# Changes to a nanobody against a Gnk2-homologous domain

The target is the Gnk2-homologous domain of putative cysteine-rich repeat secretory protein 19 from Arabidopsis thaliana.

Target sequence: PSAKNLIGNSISLEERLHLLNNLTKIAVTKIDKNIEGIKKPVLYAAGEKRLGTKSLYGMVQCSADLSVQGCNECMLYYIVHFQECWESKQGVRVLSRSCNFRYELYPF

Starting nanobody, numbered sequentially along the chain: QVQLVESGGGVVQPGRSLRLSCAASGFTSGILTMGWYRQAPGKQRELVARIIIKYDRTNYADSVKGRFTISRDNSKNTMYLQMNSLKPEDTAVYYCAALPLTSDGLLTMHWGQGTQVTVSS

All structures, and all effects on binding, are computed rather than measured.

1. What happens when the binder's Thr28 changes to Ile, Arg57 to Lys and Thr108 to Val? The predicted effect is strongly positive, and this mutant becomes the working design. In CDR2, Arg57 hydrogen-bonds to the target's His81, whereas Lys57 bonds to that residue's backbone, and both rest against it. Val108 in CDR3 just reaches target Asn21, and position 28 has no lasting contact either way. These small differences do not explain so large a gain.

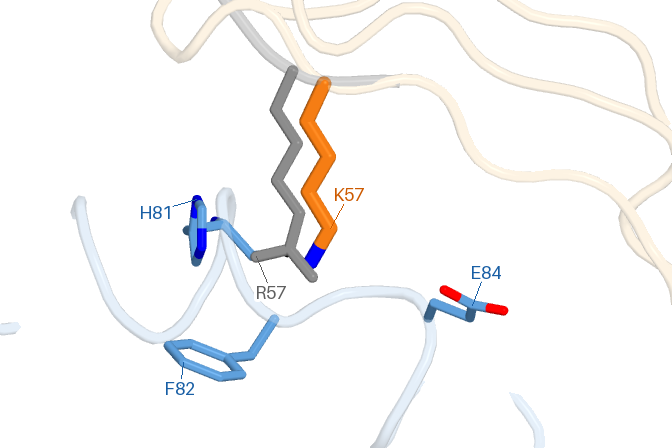
Arg57 to Lys near target His81, Phe82 and Glu84, with the old side chain gray, the new one orange and target residues blue. Only one of the repeated predictions is pictured each time, with dashes for its possible hydrogen bonds; the discussion ignores those that don't recur across predictions.

2. How does the binder fare with Lys54 to Pro, Tyr55 to Phe and Met109 to Leu? It comes out far behind in the prediction, and the changes are dropped. In the working design, Lys54 lies against target Leu76, Tyr55 against Tyr77, Val80 and His81, and Met109 against Leu13 and Leu17. The mutant cannot be placed reliably on the target. Proline may distort CDR2, but no single change can be blamed.

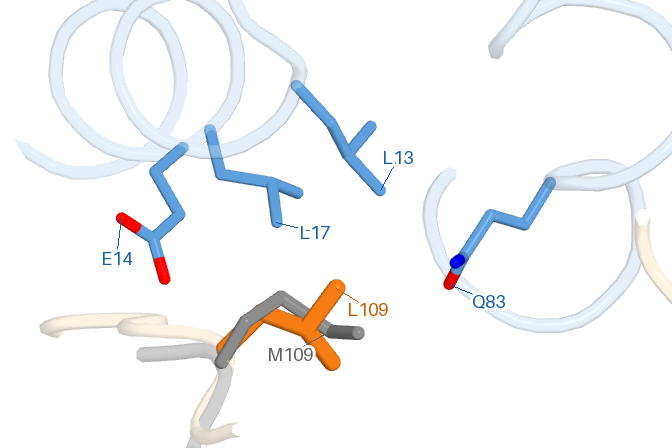
Met109 to Leu, with target Leu13, Glu14, Leu17 and Gln83.

3. What follows from changing Leu32 to Gln and Ile52 to Asn in the binder? The predicted effect is negative, so the working design stands. Gln32 in CDR1 settles against target Leu76 and Val80, which Leu32 only grazes. Asn52 trades isoleucine's packing against target His81 for a hydrogen bond to the Val80 backbone. Losing that nonpolar contact may outweigh the gains, though contacts also shift elsewhere.

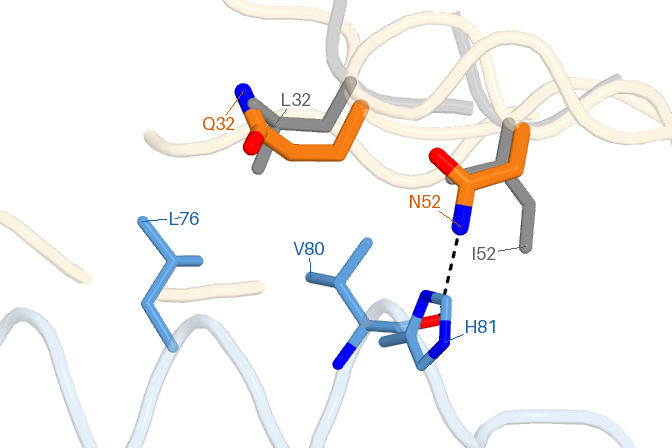
Leu32 to Gln and Ile52 to Asn, with target Leu76, Val80 and His81.

4. Where do Tyr55 to Asp and Asp56 to Gly leave the binder? It comes out about level in the prediction, and neither change is kept. Tyr55 covers target Tyr77, Val80 and His81, while Asp55 only brushes His81. Position 56 has no regular partner before or after. The binder's Leu101 and Leu107 gain contacts with target Leu76 and Val80 respectively, which may offset the loss of the ring and of other CDR2 contacts.

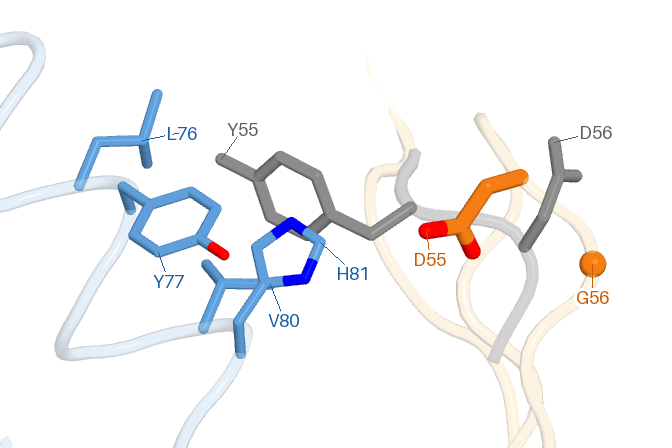
Tyr55 to Asp and Asp56 to Gly, with target Leu76, Tyr77, Val80 and His81.

5. What if the binder combines Leu32 to Gln with Tyr55 to Asp? This mutant comes out slightly ahead in the prediction and becomes the working design. Asp55 again gives up the ring's contacts, and Lys57 loses its bond to target His81. Meanwhile Gln32 lies against target Leu76 and Val80, joined by the binder's Leu101 on Leu76 and Leu107 on Val80. Fuller coverage of this nonpolar helical patch may account for the small gain.

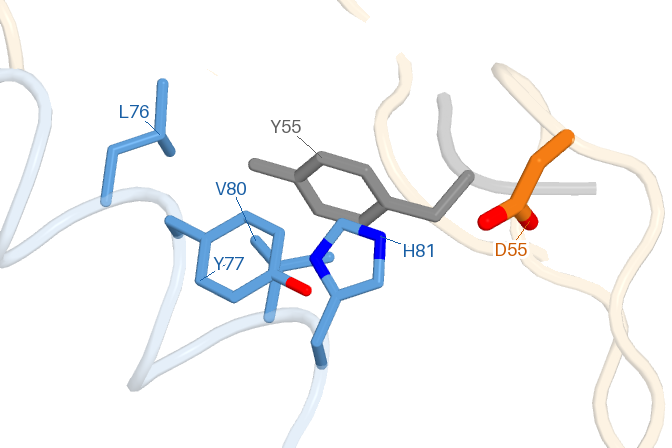
Tyr55 to Asp, with target Leu76, Tyr77, Val80 and His81.

6. What is the effect of Lys57 to Arg, Val108 to Thr and Met109 to Leu in the binder? It is negative in the prediction, and the working design stays. Arg57 makes hydrogen bonds to target His81 that Lys57 now lacks, Leu109 touches target Glu14 as well as Leu13, and position 108 still skims target Leu17. However, the binder's Gln32 and Leu101 both lose their packing against target Leu76, which the new bonds may not repay.

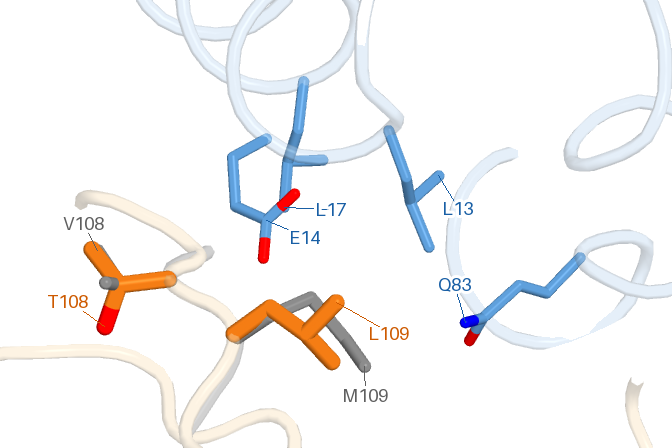
Met109 to Leu and Val108 to Thr, with target Leu13, Glu14, Leu17 and Gln83.

7. How does a binder with Gln32 to Leu, Asp55 to Tyr and Val108 to Thr compare? It falls behind in the prediction and is set aside. Tyr55 regains target Tyr77, Val80 and His81, but Leu32 keeps only Val80, and Thr108 loses a faint contact with Leu17. In CDR3, Leu101, Leu106 and Leu107 lose contacts with target Leu76, Asn21 and Val80 respectively. This suggests that CDR2 gains here at the expense of CDR3.

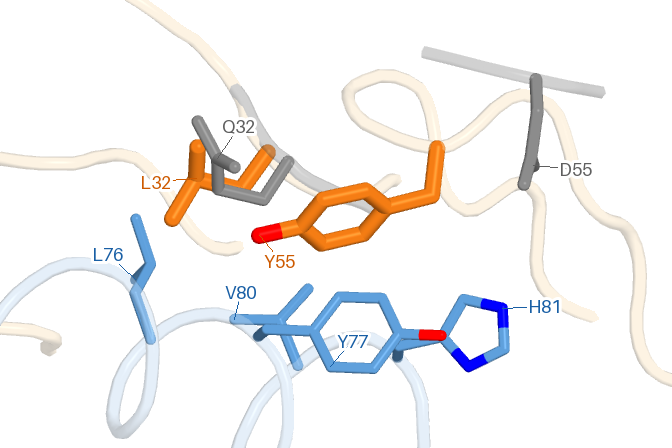
Asp55 to Tyr and Gln32 to Leu, with target Leu76, Tyr77, Val80 and His81.

8. What comes of changing the binder's Asn59 to Arg and Leu101 to Met? The predicted effect is negative, and both changes are discarded. Arg59 replaces a hydrogen bond to target Glu84 with a salt bridge, and Met101 meets target Leu76 as leucine does. The binder's Leu107 loses target Val80, but new hydrogen bonds form to target Gln83, so the contacts give no clear reason for the decline.

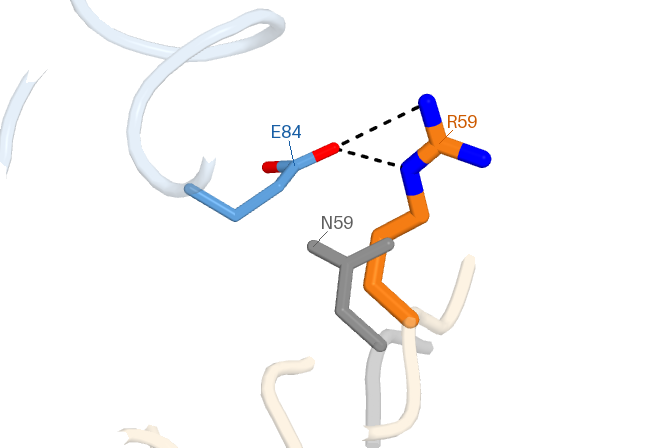
Asn59 to Arg, with target Glu84.

9. How does the binder respond to Gln32 to Met and Val108 to Lys? The mutant comes out behind in the prediction, leaving the working design in place. Met32 keeps glutamine's contacts with target Leu76 and Val80, and Lys108, like valine, only grazes target Leu17. A charge beside that leucine could be unfavorable, but the contacts themselves do not account for the result.

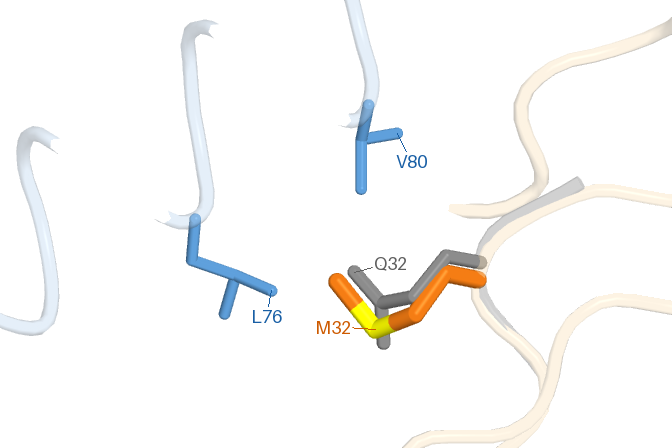
Gln32 to Met, with target Leu76 and Val80.

10. What do Arg50 to His, Asn59 to Arg and Met109 to Lys do to the binder? Their predicted effect is strongly negative, and none is kept. Beforehand, Arg50 forms a salt bridge with target Glu87, Asn59 bonds to Glu84, and Met109 rests on Leu13. Afterward, the modelled complex is too uncertain to read. A shorter, mostly neutral histidine would probably lose the salt bridge, and lysine would bring charge to a nonpolar contact, but these effects cannot be separated.

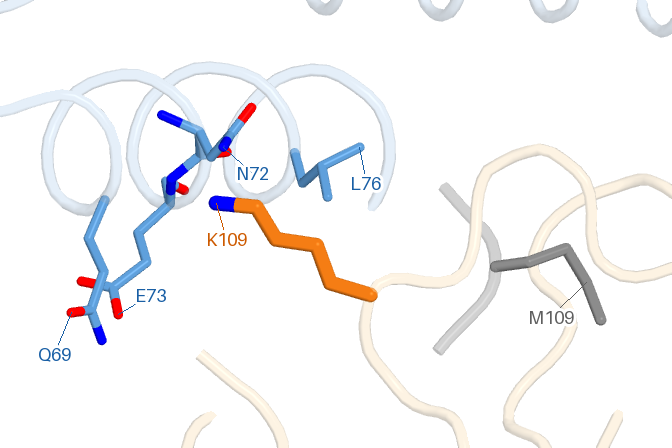
Met109 to Lys, with the old binder laid onto the new pose and target Gln69, Asn72, Glu73 and Leu76 drawn.

11. What results from Gln32 to Leu, Met34 to Val and Met109 to Leu in the binder? The prediction puts this mutant behind, so the working design is unchanged. Leu32 holds target Leu76 but not Val80, Leu109 adds target Glu14 to Leu13, and position 34 makes no lasting contact in either form. Leu109 also appears in mutants 2 and 6, hinting that flexible methionine fits better, although other changes accompany it each time.

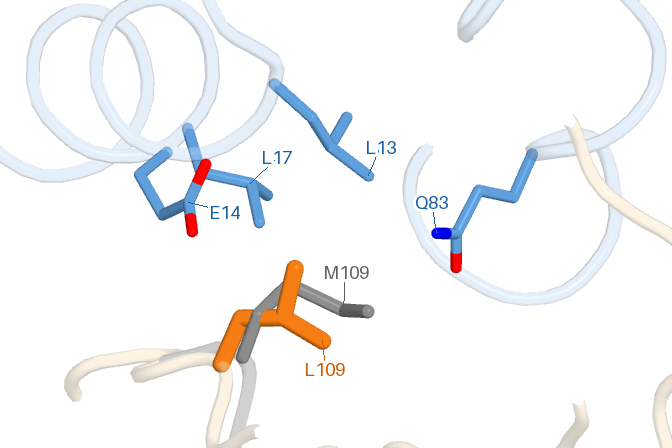
Met109 to Leu, with target Leu13, Glu14, Leu17 and Gln83.

12. How do Leu99 to Met and Leu106 to Thr, both in the binder's CDR3, turn out? The predicted effect is slightly positive, and both enter the working design. Leu99 only brushes target Leu17, Val80 and Gln83, whereas Met99 sits against Val80 and Gln83. Thr106 preserves leucine's contact with target Asn21. The longer reach of methionine is a plausible source of the gain, though threonine may contribute.

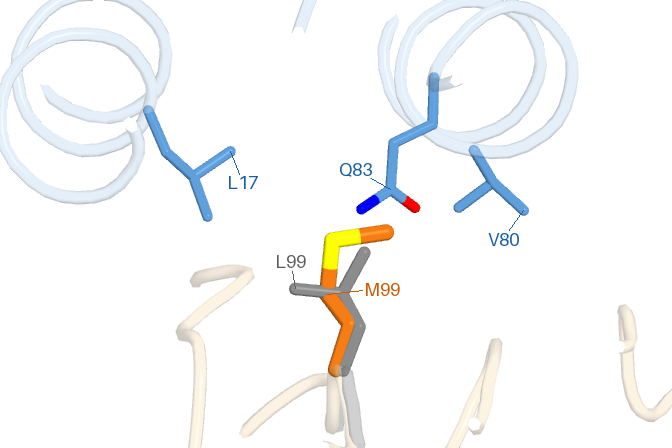
Leu99 to Met, with target Leu17, Val80 and Gln83.

13. What if the binder takes Asp55 to Trp and Asp104 to Trp? It comes out behind in the prediction, and the working design stands. Trp55 leans on target Tyr77 instead of brushing His81, and Trp104 loses aspartate's light contact with the oppositely charged target Lys25. The binder's Gln32 also loses target Leu76, and Met99 loses Val80, so the bulky rings may disturb how the binder sits.

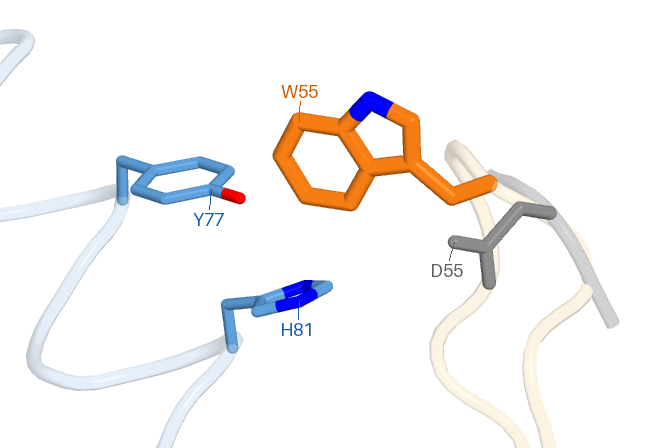
Asp55 to Trp, with target Tyr77 and His81.

14. Where does the binder stand after Gln32 to Met and Asp55 to Ile? The predicted effect is roughly neutral, and the changes are not adopted. Met32 retains target Val80 but lets go of Leu76, while Ile55 meets target His81 more fully than aspartate does. The two differences may cancel, or each may matter little.

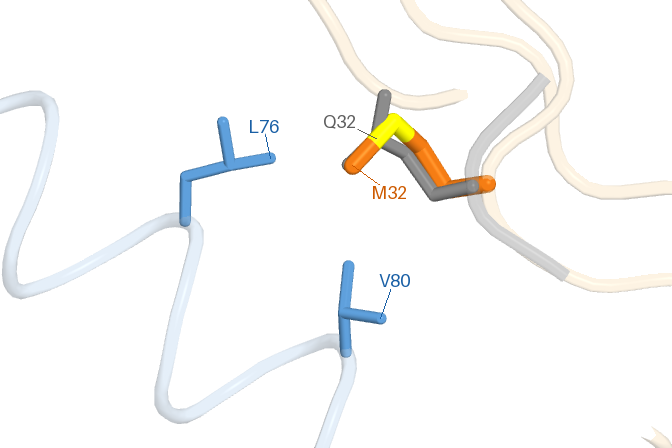
Gln32 to Met, with target Leu76 and Val80.

15. What happens with Gln32 to Ile and Asp55 to Tyr in the binder? The mutant is about even with the working design in the prediction and does not replace it. Ile32 keeps target Val80 without Leu76, and Tyr55 spreads across target Tyr77, Val80 and His81. The binder's Tyr37 and Met99 both lose contact with target Gln83, perhaps offsetting what the ring adds.

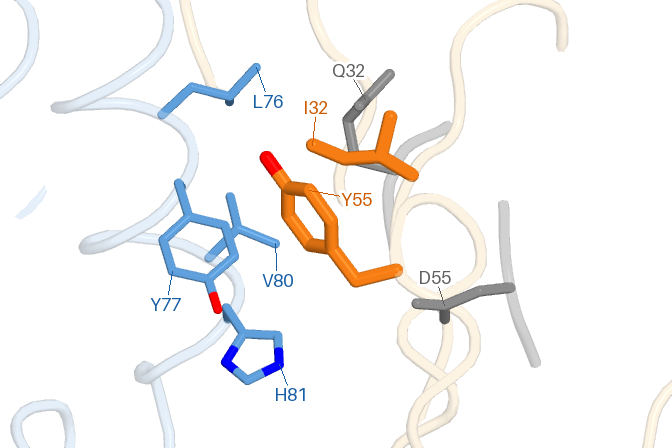
Asp55 to Tyr and Gln32 to Ile, with the old binder laid onto the new pose and target Leu76, Tyr77, Val80 and His81 drawn.

The best design overall is mutant 12, which carries Thr28 to Ile, Leu32 to Gln, Tyr55 to Asp, Arg57 to Lys, Leu99 to Met, Leu106 to Thr and Thr108 to Val. It comes out far ahead of the starting nanobody in the prediction, and its interface is modelled with moderate confidence.

Final sequence: QVQLVESGGGVVQPGRSLRLSCAASGFISGIQTMGWYRQAPGKQRELVARIIIKDDKTNYADSVKGRFTISRDNSKNTMYLQMNSLKPEDTAVYYCAAMPLTSDGTLVMHWGQGTQVTVSS

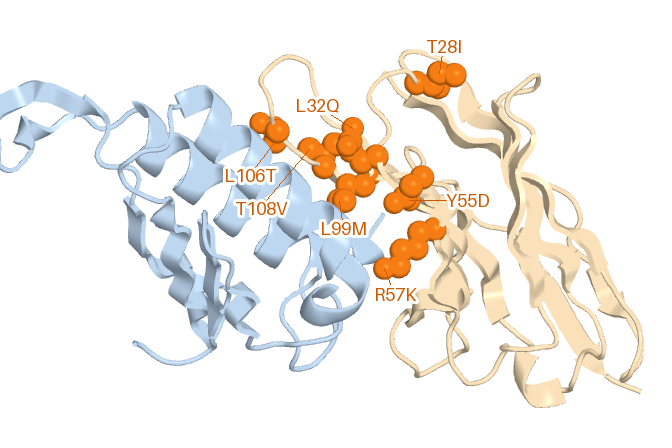
The final complex, with the target pale blue, the binder pale orange and side chains that differ from the start as orange spheres.

The predictions favor a binder that covers the target's nonpolar helical patch of Leu76, Ile79 and Val80. The binder's hydrophobic Met99, Leu101 and Leu107 do this together with Gln32, while Ile52 rests against target His81. Leu107 also reaches target Leu17 and bonds through its backbone to Asn21. Met109 covers target Leu13 and Glu14, and Trp111 donates a hydrogen bond to Glu14.

At the target's polar Gln83, Glu84 and Glu87, the favored designs keep a positive charge and hydrogen-bond donors: the binder's Arg50 pairs with Glu87, Tyr37 bonds to Gln83 and Glu87, and Asn59 bonds to Glu84. They also keep Lys57 and Val108, although neither makes much contact in the final model. Binder position 55 needs no aromatic ring.

The predictions weigh most heavily against the combinations containing binder Pro54, or His50 with Lys109. They also disfavor those with Asn52, Arg59, Leu109, a polar residue at 108, or tryptophans at 55 and 104. Each of these appears only alongside other changes, so its individual cost is uncertain. Extra hydrogen bonds or a new salt bridge do not guarantee better predicted binding, particularly when packing against the target's Leu76 or Val80 is lost.